# A nanobody against a Zixibacteria peptidyl-prolyl isomerase

A tryptophan lies at the heart of this site, in an aromatic pocket bordered by a glycine-rich loop. The target is a peptidyl-prolyl cis-trans isomerase from a candidate division Zixibacteria bacterium, possibly a single domain of it. All structures and binding effects here are computed and would need experimental confirmation.

Target sequence: MNVDCHYTLWLADSTGLVKGDKIDSSHDRPGSFKCQIGVRLILGWSEGMIGMKEGGTRRLLVPWKLGYGERGAGGAIPGKTNLIFEIDFLKAM

Starting nanobody: QVQLQESGGGLVQAGGSLRLSCTYSGQTYGITAVGWFRQAPGKERETVATIITASGYTQYADAVKGRFTISRDNAKDTVYLEMNSLKPEDTAVYYCASMLISPYVDPDINWGQGTQVTVSS

Backbone model:
């Protein structure tokens, strides 16, 4: 399933419930984020988008095991770091 | 595409200091983080320091904490690595990189050409 969405990503604290630093947002770029569910996405995204409806918004609390894991991402996101996403589902494609 | 140009490498005695610079140009949309990596002979490339463009959040390798500082000058599209209390173990080619960190598992990374830092005892 191909989807069109916007998102914002924050680091989360050790509980996974409190937003830390903002890392990235598709709102800061031209266009939206288009992806295929289950294809090269972190597991928290592939699982967390199930059942979203067009026009819906969802906050995903992503434990690090479903995020970037022990390695983290590019050294900029540490290993074992919980994440919070807010996702605006624009449409299924 | 993003183009990256490093400068500021050289030879320095142990205990000395250097400042590396990296100027980035081209299309800068979607750059999530900029950073410095290094590769010593016979070793894998490793992260040294990174800075998140949106928040200024920094990460440092344990081996450089307290000695190195990453910073940005947005007006010049430049990122710096201030290296103090240099040790022979810091000898490596230092690479600047730009990264797009997204919901994908693997970041999209663009690399500079590298600049040699040599620390003599």
């Amino acid at each position: 399933m191909n989807v069109d969405c916007h998102y914002t990503l924050w680091l989360a604290d050790s509980t996974g419930l409190v937003k830390g630093d903002k890392i990235d947002s598709s709102h800061d770029r031209p266009g939206s984020f288009k992806c295929q569910i289950g294809v090269r996405l972190i597991l928290g995204w592939s699982e967390g988008m199930i059942g979203m409806k067009e026009g819906g918004t969802r906050r995903l609390l992503v434990p690090w095991k479903l995020g970037y894991g022990e390695r983290g991402a590019g050294g900029a996101i540490p290993g074992k770091t919980n994440l919070i996403f807010e996702i605006d589902f624009l449409k299924a494609m | 595409q993003v183009q990256l140009q490093e400068s500021g490498g050289g030879l320095v005695q142990a205990g000395g200091s250097l400042r590396l610079s990296c100027t980035y140009s081209g299309q800068t949309y979607g750059i999530t983080a900029v950073g410095w990596f290094r590769q010593a002979p016979g070793k894998e490339r490793e992260t040294v320091a990174t800075i998140i463009t949106a928040s200024g959040y920094t990460q440092y390798a344990d081996a450089v904490k307290g000695r190195f500082t990453i910073s940005r000058d947005n007006a010049k599209d430049t990122v710096y690595l201030e290296m103090n209390s240099l040790k022979p173990e810091d000898t490596a080619v230092y690479y600047c990189a730009s990264m797009l960190i997204s919901p994908y598992v693997d970041p999209d990374i663009n690399w500079g050409q590298g600049t040699q830092v040599t620390v003599s005892s």

Residues are numbered sequentially along each chain, not by an antibody scheme. Every change is in the nanobody, and each design is made from and compared with the working design, the best so far.

## The aromatic pocket and its rim

Are Thr32Val and Ser102Arg together positive, negative or null for affinity? Strongly negative, the prediction says. In CDR1, Val32 keeps threonine's contacts with the target's Ile23 and Asp24. In CDR3, Arg102 adds contacts with the target's Asp24, Arg29 and Phe33, but CDR2 loses a hydrogen bond to target Lys22. A long, positive side chain may fit poorly beside another arginine.

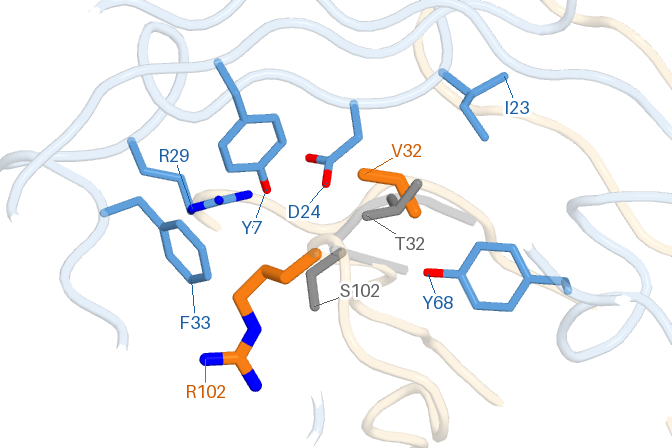
Ser102Arg and Thr32Val near target Asp24, Arg29 and Phe33, with old side chains gray, new ones orange and target residues blue. Only one of the repeated predictions is pictured each time, with dashes for its possible hydrogen bonds; a bond that most other predictions lack is treated as absent in the text.

Do Gly30Tyr, Ile52Val and Pro103Phe improve recognition of the target? No, predicted recognition worsens. Tyr30 leans on the target's Arg29, and Val52 still meets its Ile23. Phe103 keeps proline's contacts with the target's pocket of Tyr7, Phe33, Trp45 and Phe85. The contacts leave the decline unexplained, though proline's rigid ring may suit this pocket better.

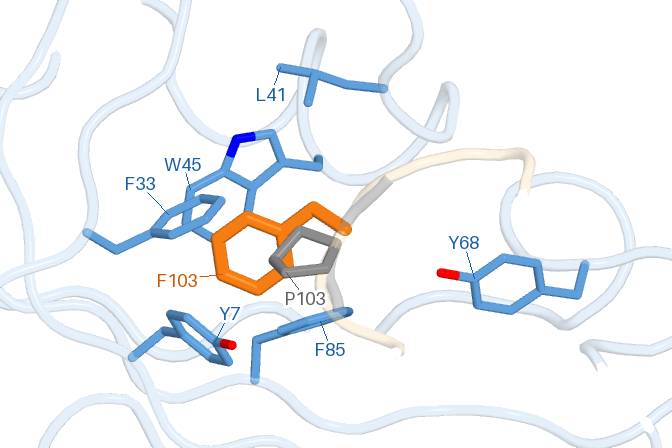
Pro103Phe among target Tyr7, Phe33, Trp45 and Phe85.

Does a design with Tyr29Ser, Tyr57Gly and Leu100Arg show enhanced affinity? No, its computed affinity is comparable, and it is not adopted. The lost tyrosines give up packing on the target's Pro30, Leu11 and Asp21, while Arg100 finds no lasting partner. Either these contacts matter little or new ones elsewhere compensate.

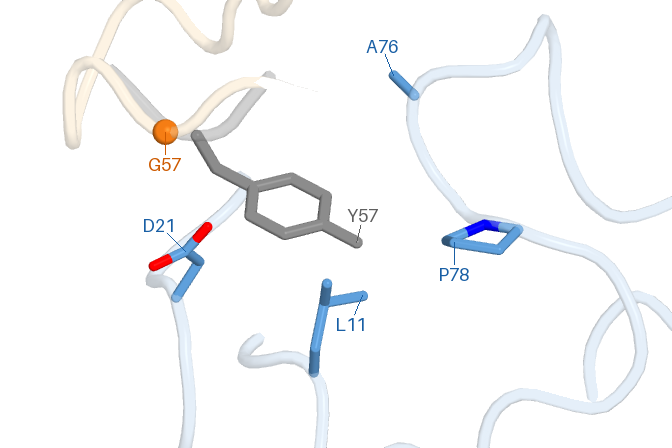
Tyr57Gly beside target Leu11 and Asp21.

Do Ile52Val, Met99Ile and Ser102Thr give the target a stronger partner? Yes, a stronger one is predicted, and this becomes the working design. Val52 stays on the target's Ile23, Ile99 stays on its Gly74, and Thr102 keeps the backbone hydrogen bond to its Tyr68. Nearby, Gly30 gains a backbone bond to target Arg29. Branching close to the backbone may steady the CDR3 loop, but no single change can take the credit.

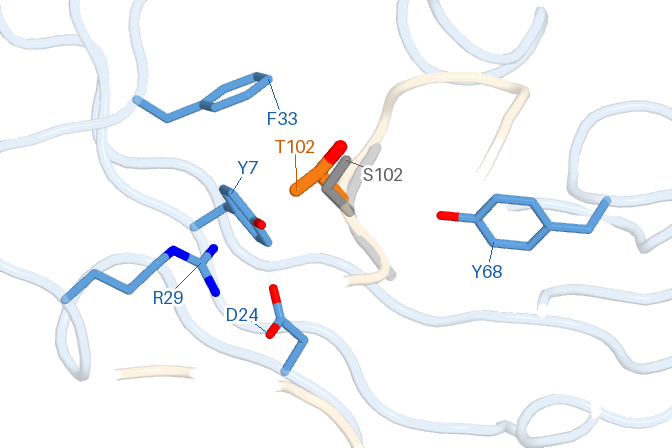
Ser102Thr near target Tyr7, Phe33 and Tyr68.

Is the pair Ile101Glu and Val105Glu affinity-enhancing, affinity-reducing or neutral? Sharply reducing in the model, which finds no reliable binding pose. Ile101 normally rests on the target's Tyr68, Ala73 and Ile77, and Val105 on its Ile42. Placing negative charges against these largely nonpolar surfaces probably costs too much hydration.

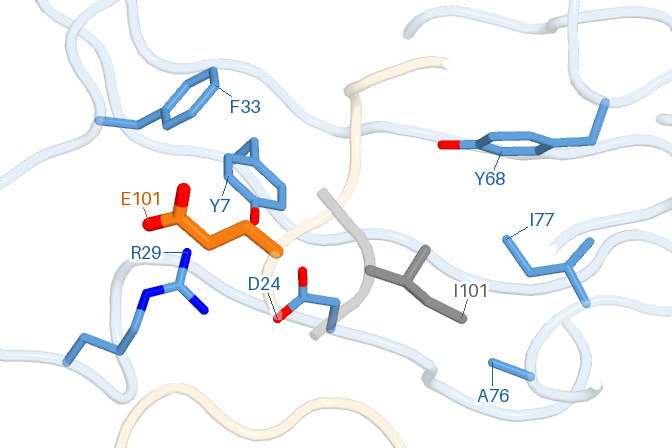
Ile101Glu near target Tyr68, Ala76 and Ile77.

## CDR1 and the outer CDR3 contacts

What do Gly30Pro and Thr32Ser do to affinity? They are predicted to lower it. Pro30 meets the target's Asp28, but position 30 loses its backbone bond to target Arg29. Ser32, a methyl group smaller, only grazes the target's Ile23 and Asp24, where threonine both packs and hydrogen-bonds to the aspartate. Either loss could contribute.

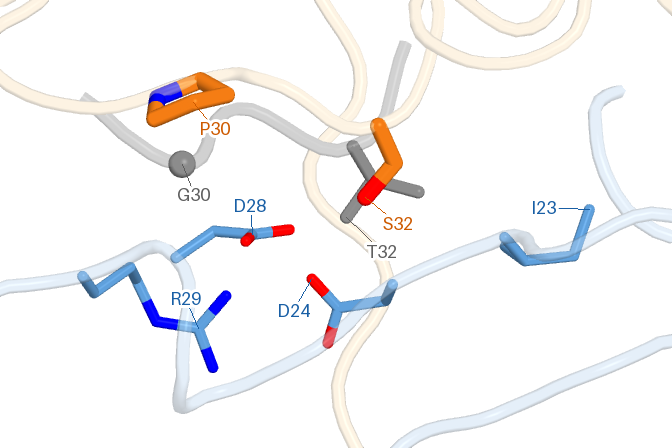
Thr32Ser and Gly30Pro beside target Ile23, Asp24, Asp28 and Arg29.

How do Gly30Arg and Ile109Phe rate for affinity? Positive by prediction, and both join the working design. Arg30 gives up glycine's backbone bond and scarcely reaches the target's Arg29. In CDR3, Phe109 lies against target Gly74, which isoleucine only brushes, and Pro107 gains contact with target Ala73. A flat ring covering exposed glycine backbone is a plausible cause, although neither change is tested alone.

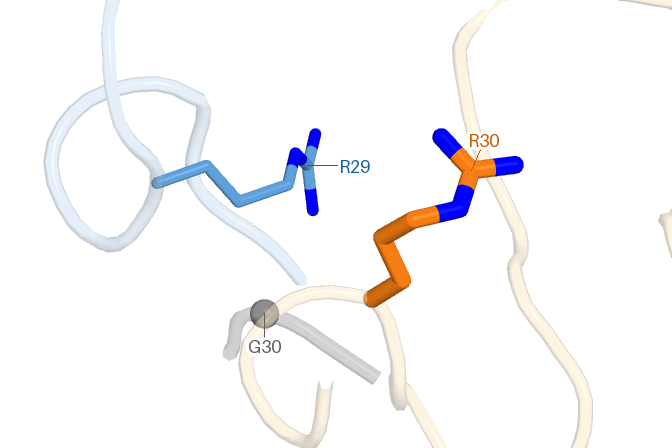
Gly30Arg near target Arg29, with the old binder laid onto the new pose.

Is recognition improved by Tyr57Ala and Tyr104Arg? No, modelled recognition is about the same, and the working design stands. Ala57 keeps contact with the target's Asp21 but leaves its Leu11 and Pro78. Arg104 stays on target Phe33 and trades packing on the target's Arg40 and Leu41 for a hydrogen bond to its Lys34 backbone. Its long stem may partly replace the ring.

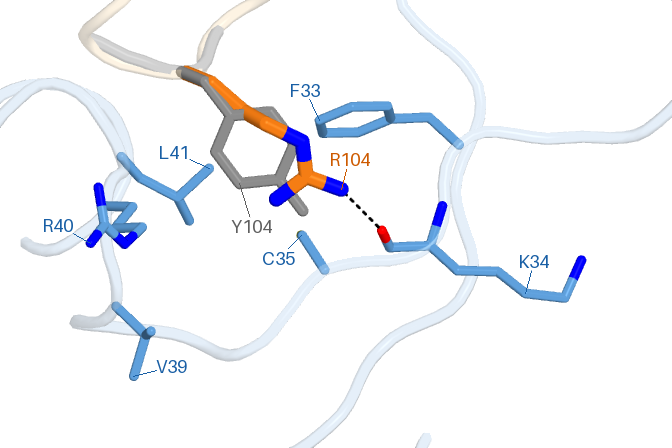
Tyr104Arg near target Phe33, Lys34, Arg40 and Leu41.

Is affinity enhanced by Pro103Glu, Tyr104Trp and Pro107Lys? No, predicted affinity is greatly diminished, and no trustworthy pose emerges. Glutamate replaces the proline filling the target's aromatic pocket, tryptophan adds bulk beside target Phe33, and lysine replaces the proline on target Ala73 and Gly74. Burying a charge in the pocket is the likeliest problem, though losing both prolines could also loosen the loop.

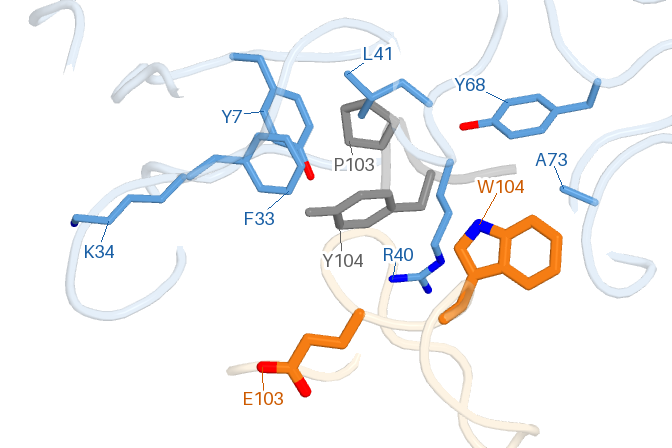
Tyr104Trp and Pro103Glu near target Tyr7, Phe33 and Leu41, with the variant laid onto the earlier design's pose.

## The glycine-rich loop and the target's Ile23

Would Tyr29Phe, Thr50Ile and Pro107Val make a stronger partner? No, the model expects a weaker one. Phe29 and Val107 keep their predecessors' contacts. In CDR2, Ile50 still lies on the target's Gly75 and Ala76, but lacks the hydroxyl to bond with the Gly75 backbone. That exposed backbone may need a polar partner.

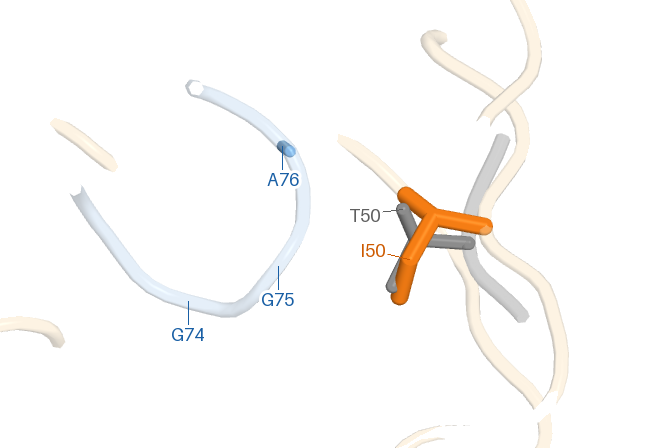
Thr50Ile against target Gly74, Gly75 and Ala76.

Do Ala33Gln, Val52Ile and Gln59Val count as enhancing, reducing or neutral? They are computed to reduce affinity heavily. Gln33 presses on the target's Ala76, Val59 loses glutamine's reach to target Pro78, and Ile52 remains on target Ile23. Thr50 also loses its bond to target Gly75, so the larger residue at 33 may be displacing the glycine-rich loop.

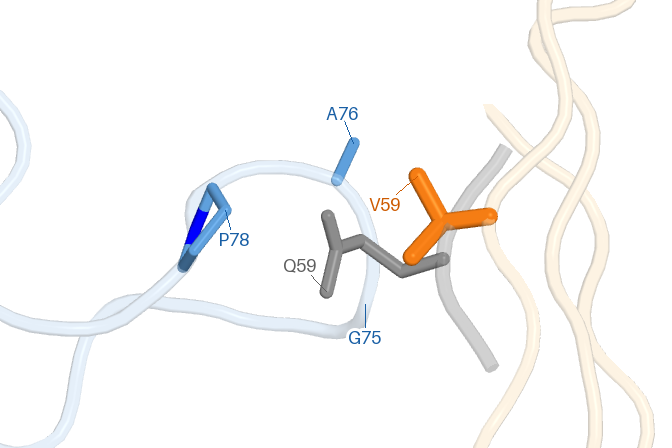
Gln59Val near target Gly75, Ala76 and Pro78.

What happens to affinity with Tyr57Phe and Ile99Tyr? It falls in the prediction. Phe57 keeps all of tyrosine's contacts. Tyr99 adds a hydrogen bond to the target's Gly74 backbone and reaches its Ala76, but Phe109 loses contact with that glycine. The two rings may compete for one small surface.

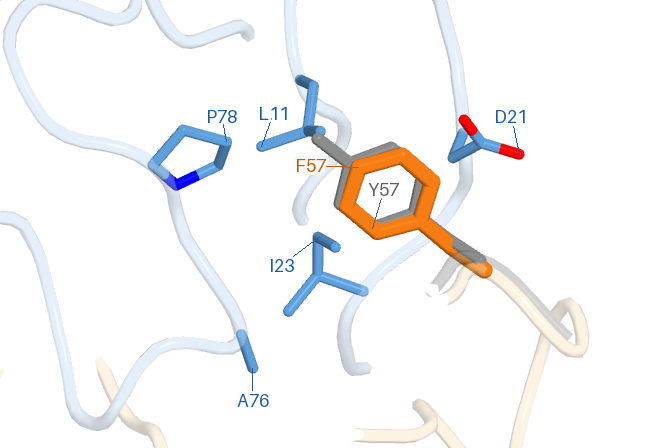
Tyr57Phe beside target Leu11, Asp21 and Pro78.

Is Tyr57Phe with Ile99Thr positive, negative or null? Very negative for predicted affinity. Phe57 again keeps its contacts, and Thr99 bonds to the target's Gly74 backbone, while Thr32 loses its bond to target Asp24. Only position 99 differs from the previous design, so threonine appears to suit it less than tyrosine, perhaps because it offers less nonpolar surface.

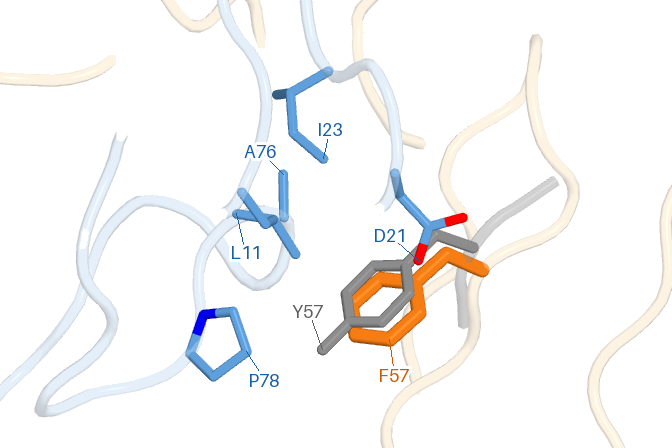
Tyr57Phe near target Leu11, Asp21, Ile23 and Pro78.

Do Tyr29Met, Val52Arg and Thr102Ile improve recognition? No, computed recognition is much worse. Arg52 gains a salt bridge to the target's Asp21 and a bond to its Ala76 backbone, and Ile102 keeps the backbone bond to target Tyr68. However, Met29 leaves the target's Arg29 and Pro30, and the nanobody's Arg30 comes close to that like-charged arginine. Repulsion and lost packing may outweigh the new bonds.

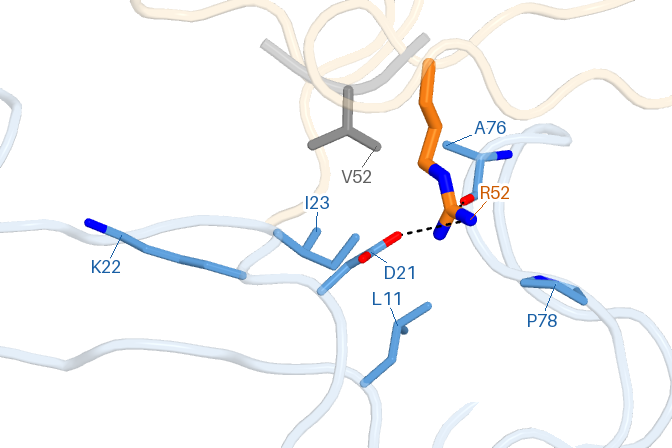
Val52Arg near target Asp21, Ile23 and Ala76.

Does the design with Val52Tyr, Pro107Leu and Phe109Ser show enhanced affinity? No, modelled affinity drops steeply. Tyr52 adds a bond to the target's Ala76 backbone, but Leu107 and Ser109 both leave target Gly74, and Thr50 loses its packing on the same loop. Uncovering that glycine and crowding position 52 are both possible causes.

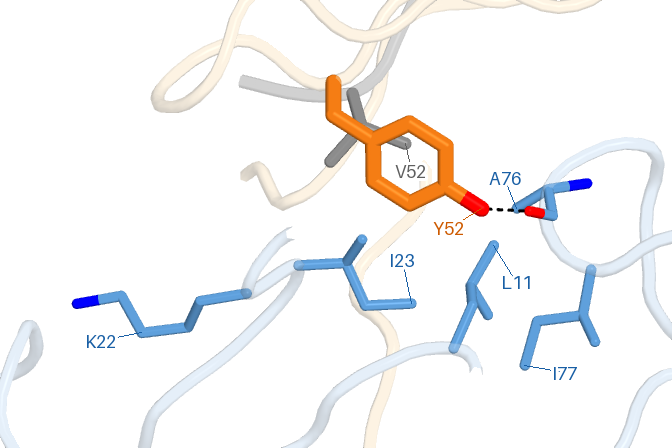
Val52Tyr between target Ile23 and Ala76.

## The edges near the target's Lys22 and Phe33

Could Ala54Ile, Tyr104Arg and Asp108Glu give the target a stronger partner? No, an equivalent one is expected, and none is carried forward. Ile54 touches the target's Lys22 as alanine does, and position 108 still has no regular target contact. Arg104 again pairs packing on target Phe33 with a bond to the target's Lys34 backbone, suggesting a workable alternative to tyrosine.

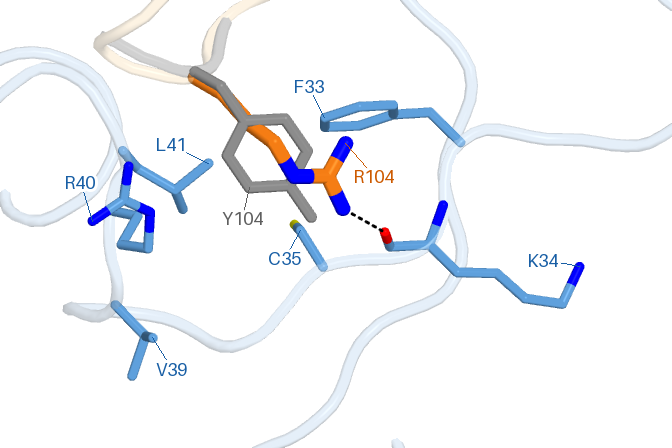
Tyr104Arg beside target Phe33 and Lys34.

Which category fits Ser55Asn, Tyr57Ser and Thr102Ser: enhancing, reducing or neutral? Strongly affinity-reducing, by prediction. Asn55 swaps serine's bond to the target's Lys22 backbone for one to its Asp21. Ser57 hardly reaches that aspartate, while Ser102 keeps the backbone bond to target Tyr68. Since earlier designs tolerate small residues at 57, suspicion falls more on positions 55 and 102.

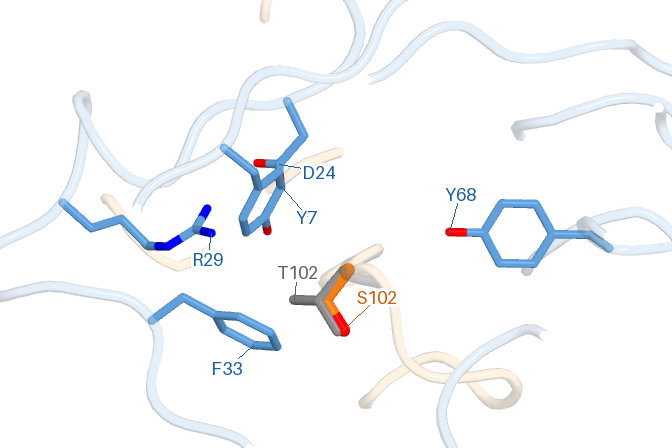
Thr102Ser near target Tyr7, Phe33 and Tyr68.

What do Val52Leu and Tyr104Asn do to affinity? They lower the computed affinity. Leu52 still meets the target's Ile23, but Asn104 only skims the target's Phe33, Arg40 and Leu41. Asparagine is probably too short to cover Phe33 as tyrosine and arginine do.

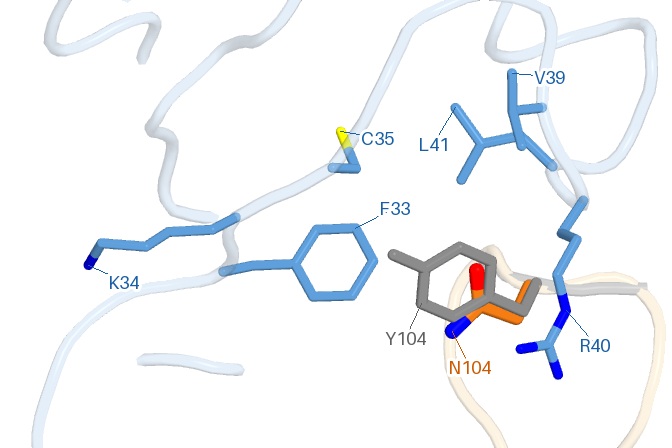
Tyr104Asn near target Phe33, Arg40 and Leu41.

## What this target wants

The best design carries Gly30Arg, Ile52Val, Met99Ile, Ser102Thr and Ile109Phe. It is predicted to bind far better than the starting nanobody, with a confidently modelled interface.

Final nanobody: QVQLQESGGGLVQAGGSLRLSCTYSGQTYRITAVGWFRQAPGKERETVATIVTASGYTQYADAVKGRFTISRDNAKDTVYLEMNSLKPEDTAVYYCASILITPYVDPDFNWGQGTQVTVSS

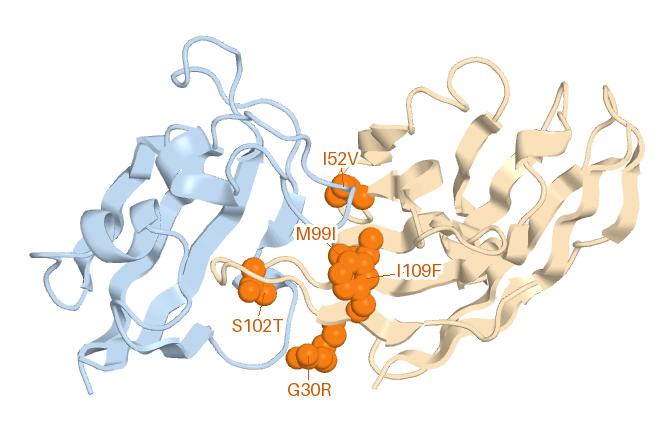
The whole final complex, with the target pale blue, the binder pale orange and side chains that differ from the start shown as orange spheres.

Because the changes come in groups, preferences at single positions are inferences. The predictions favor a CDR3 that seats Pro103 in the target's aromatic pocket, flanked by nonpolar Ile101 and Val105, with backbone bonds to the target's Arg40, Ile42 and Tyr68. They favor threonine at 102, and a side chain at 104 long enough to cover target Phe33, such as tyrosine or arginine.

On the target's glycine-rich loop, they favor nonpolar cover from Ile99, Pro107 and Phe109, plus the hydroxyl of Thr50. Along the target's Lys22 to Asp24, they favor compact Thr32, Val52 and Ser55. Position 57 appears forgiving.

The predictions disfavor charges at 101, 102, 103 and 105, bulk at 33 and 52, and new hydrogen bonds that come at the expense of existing packing.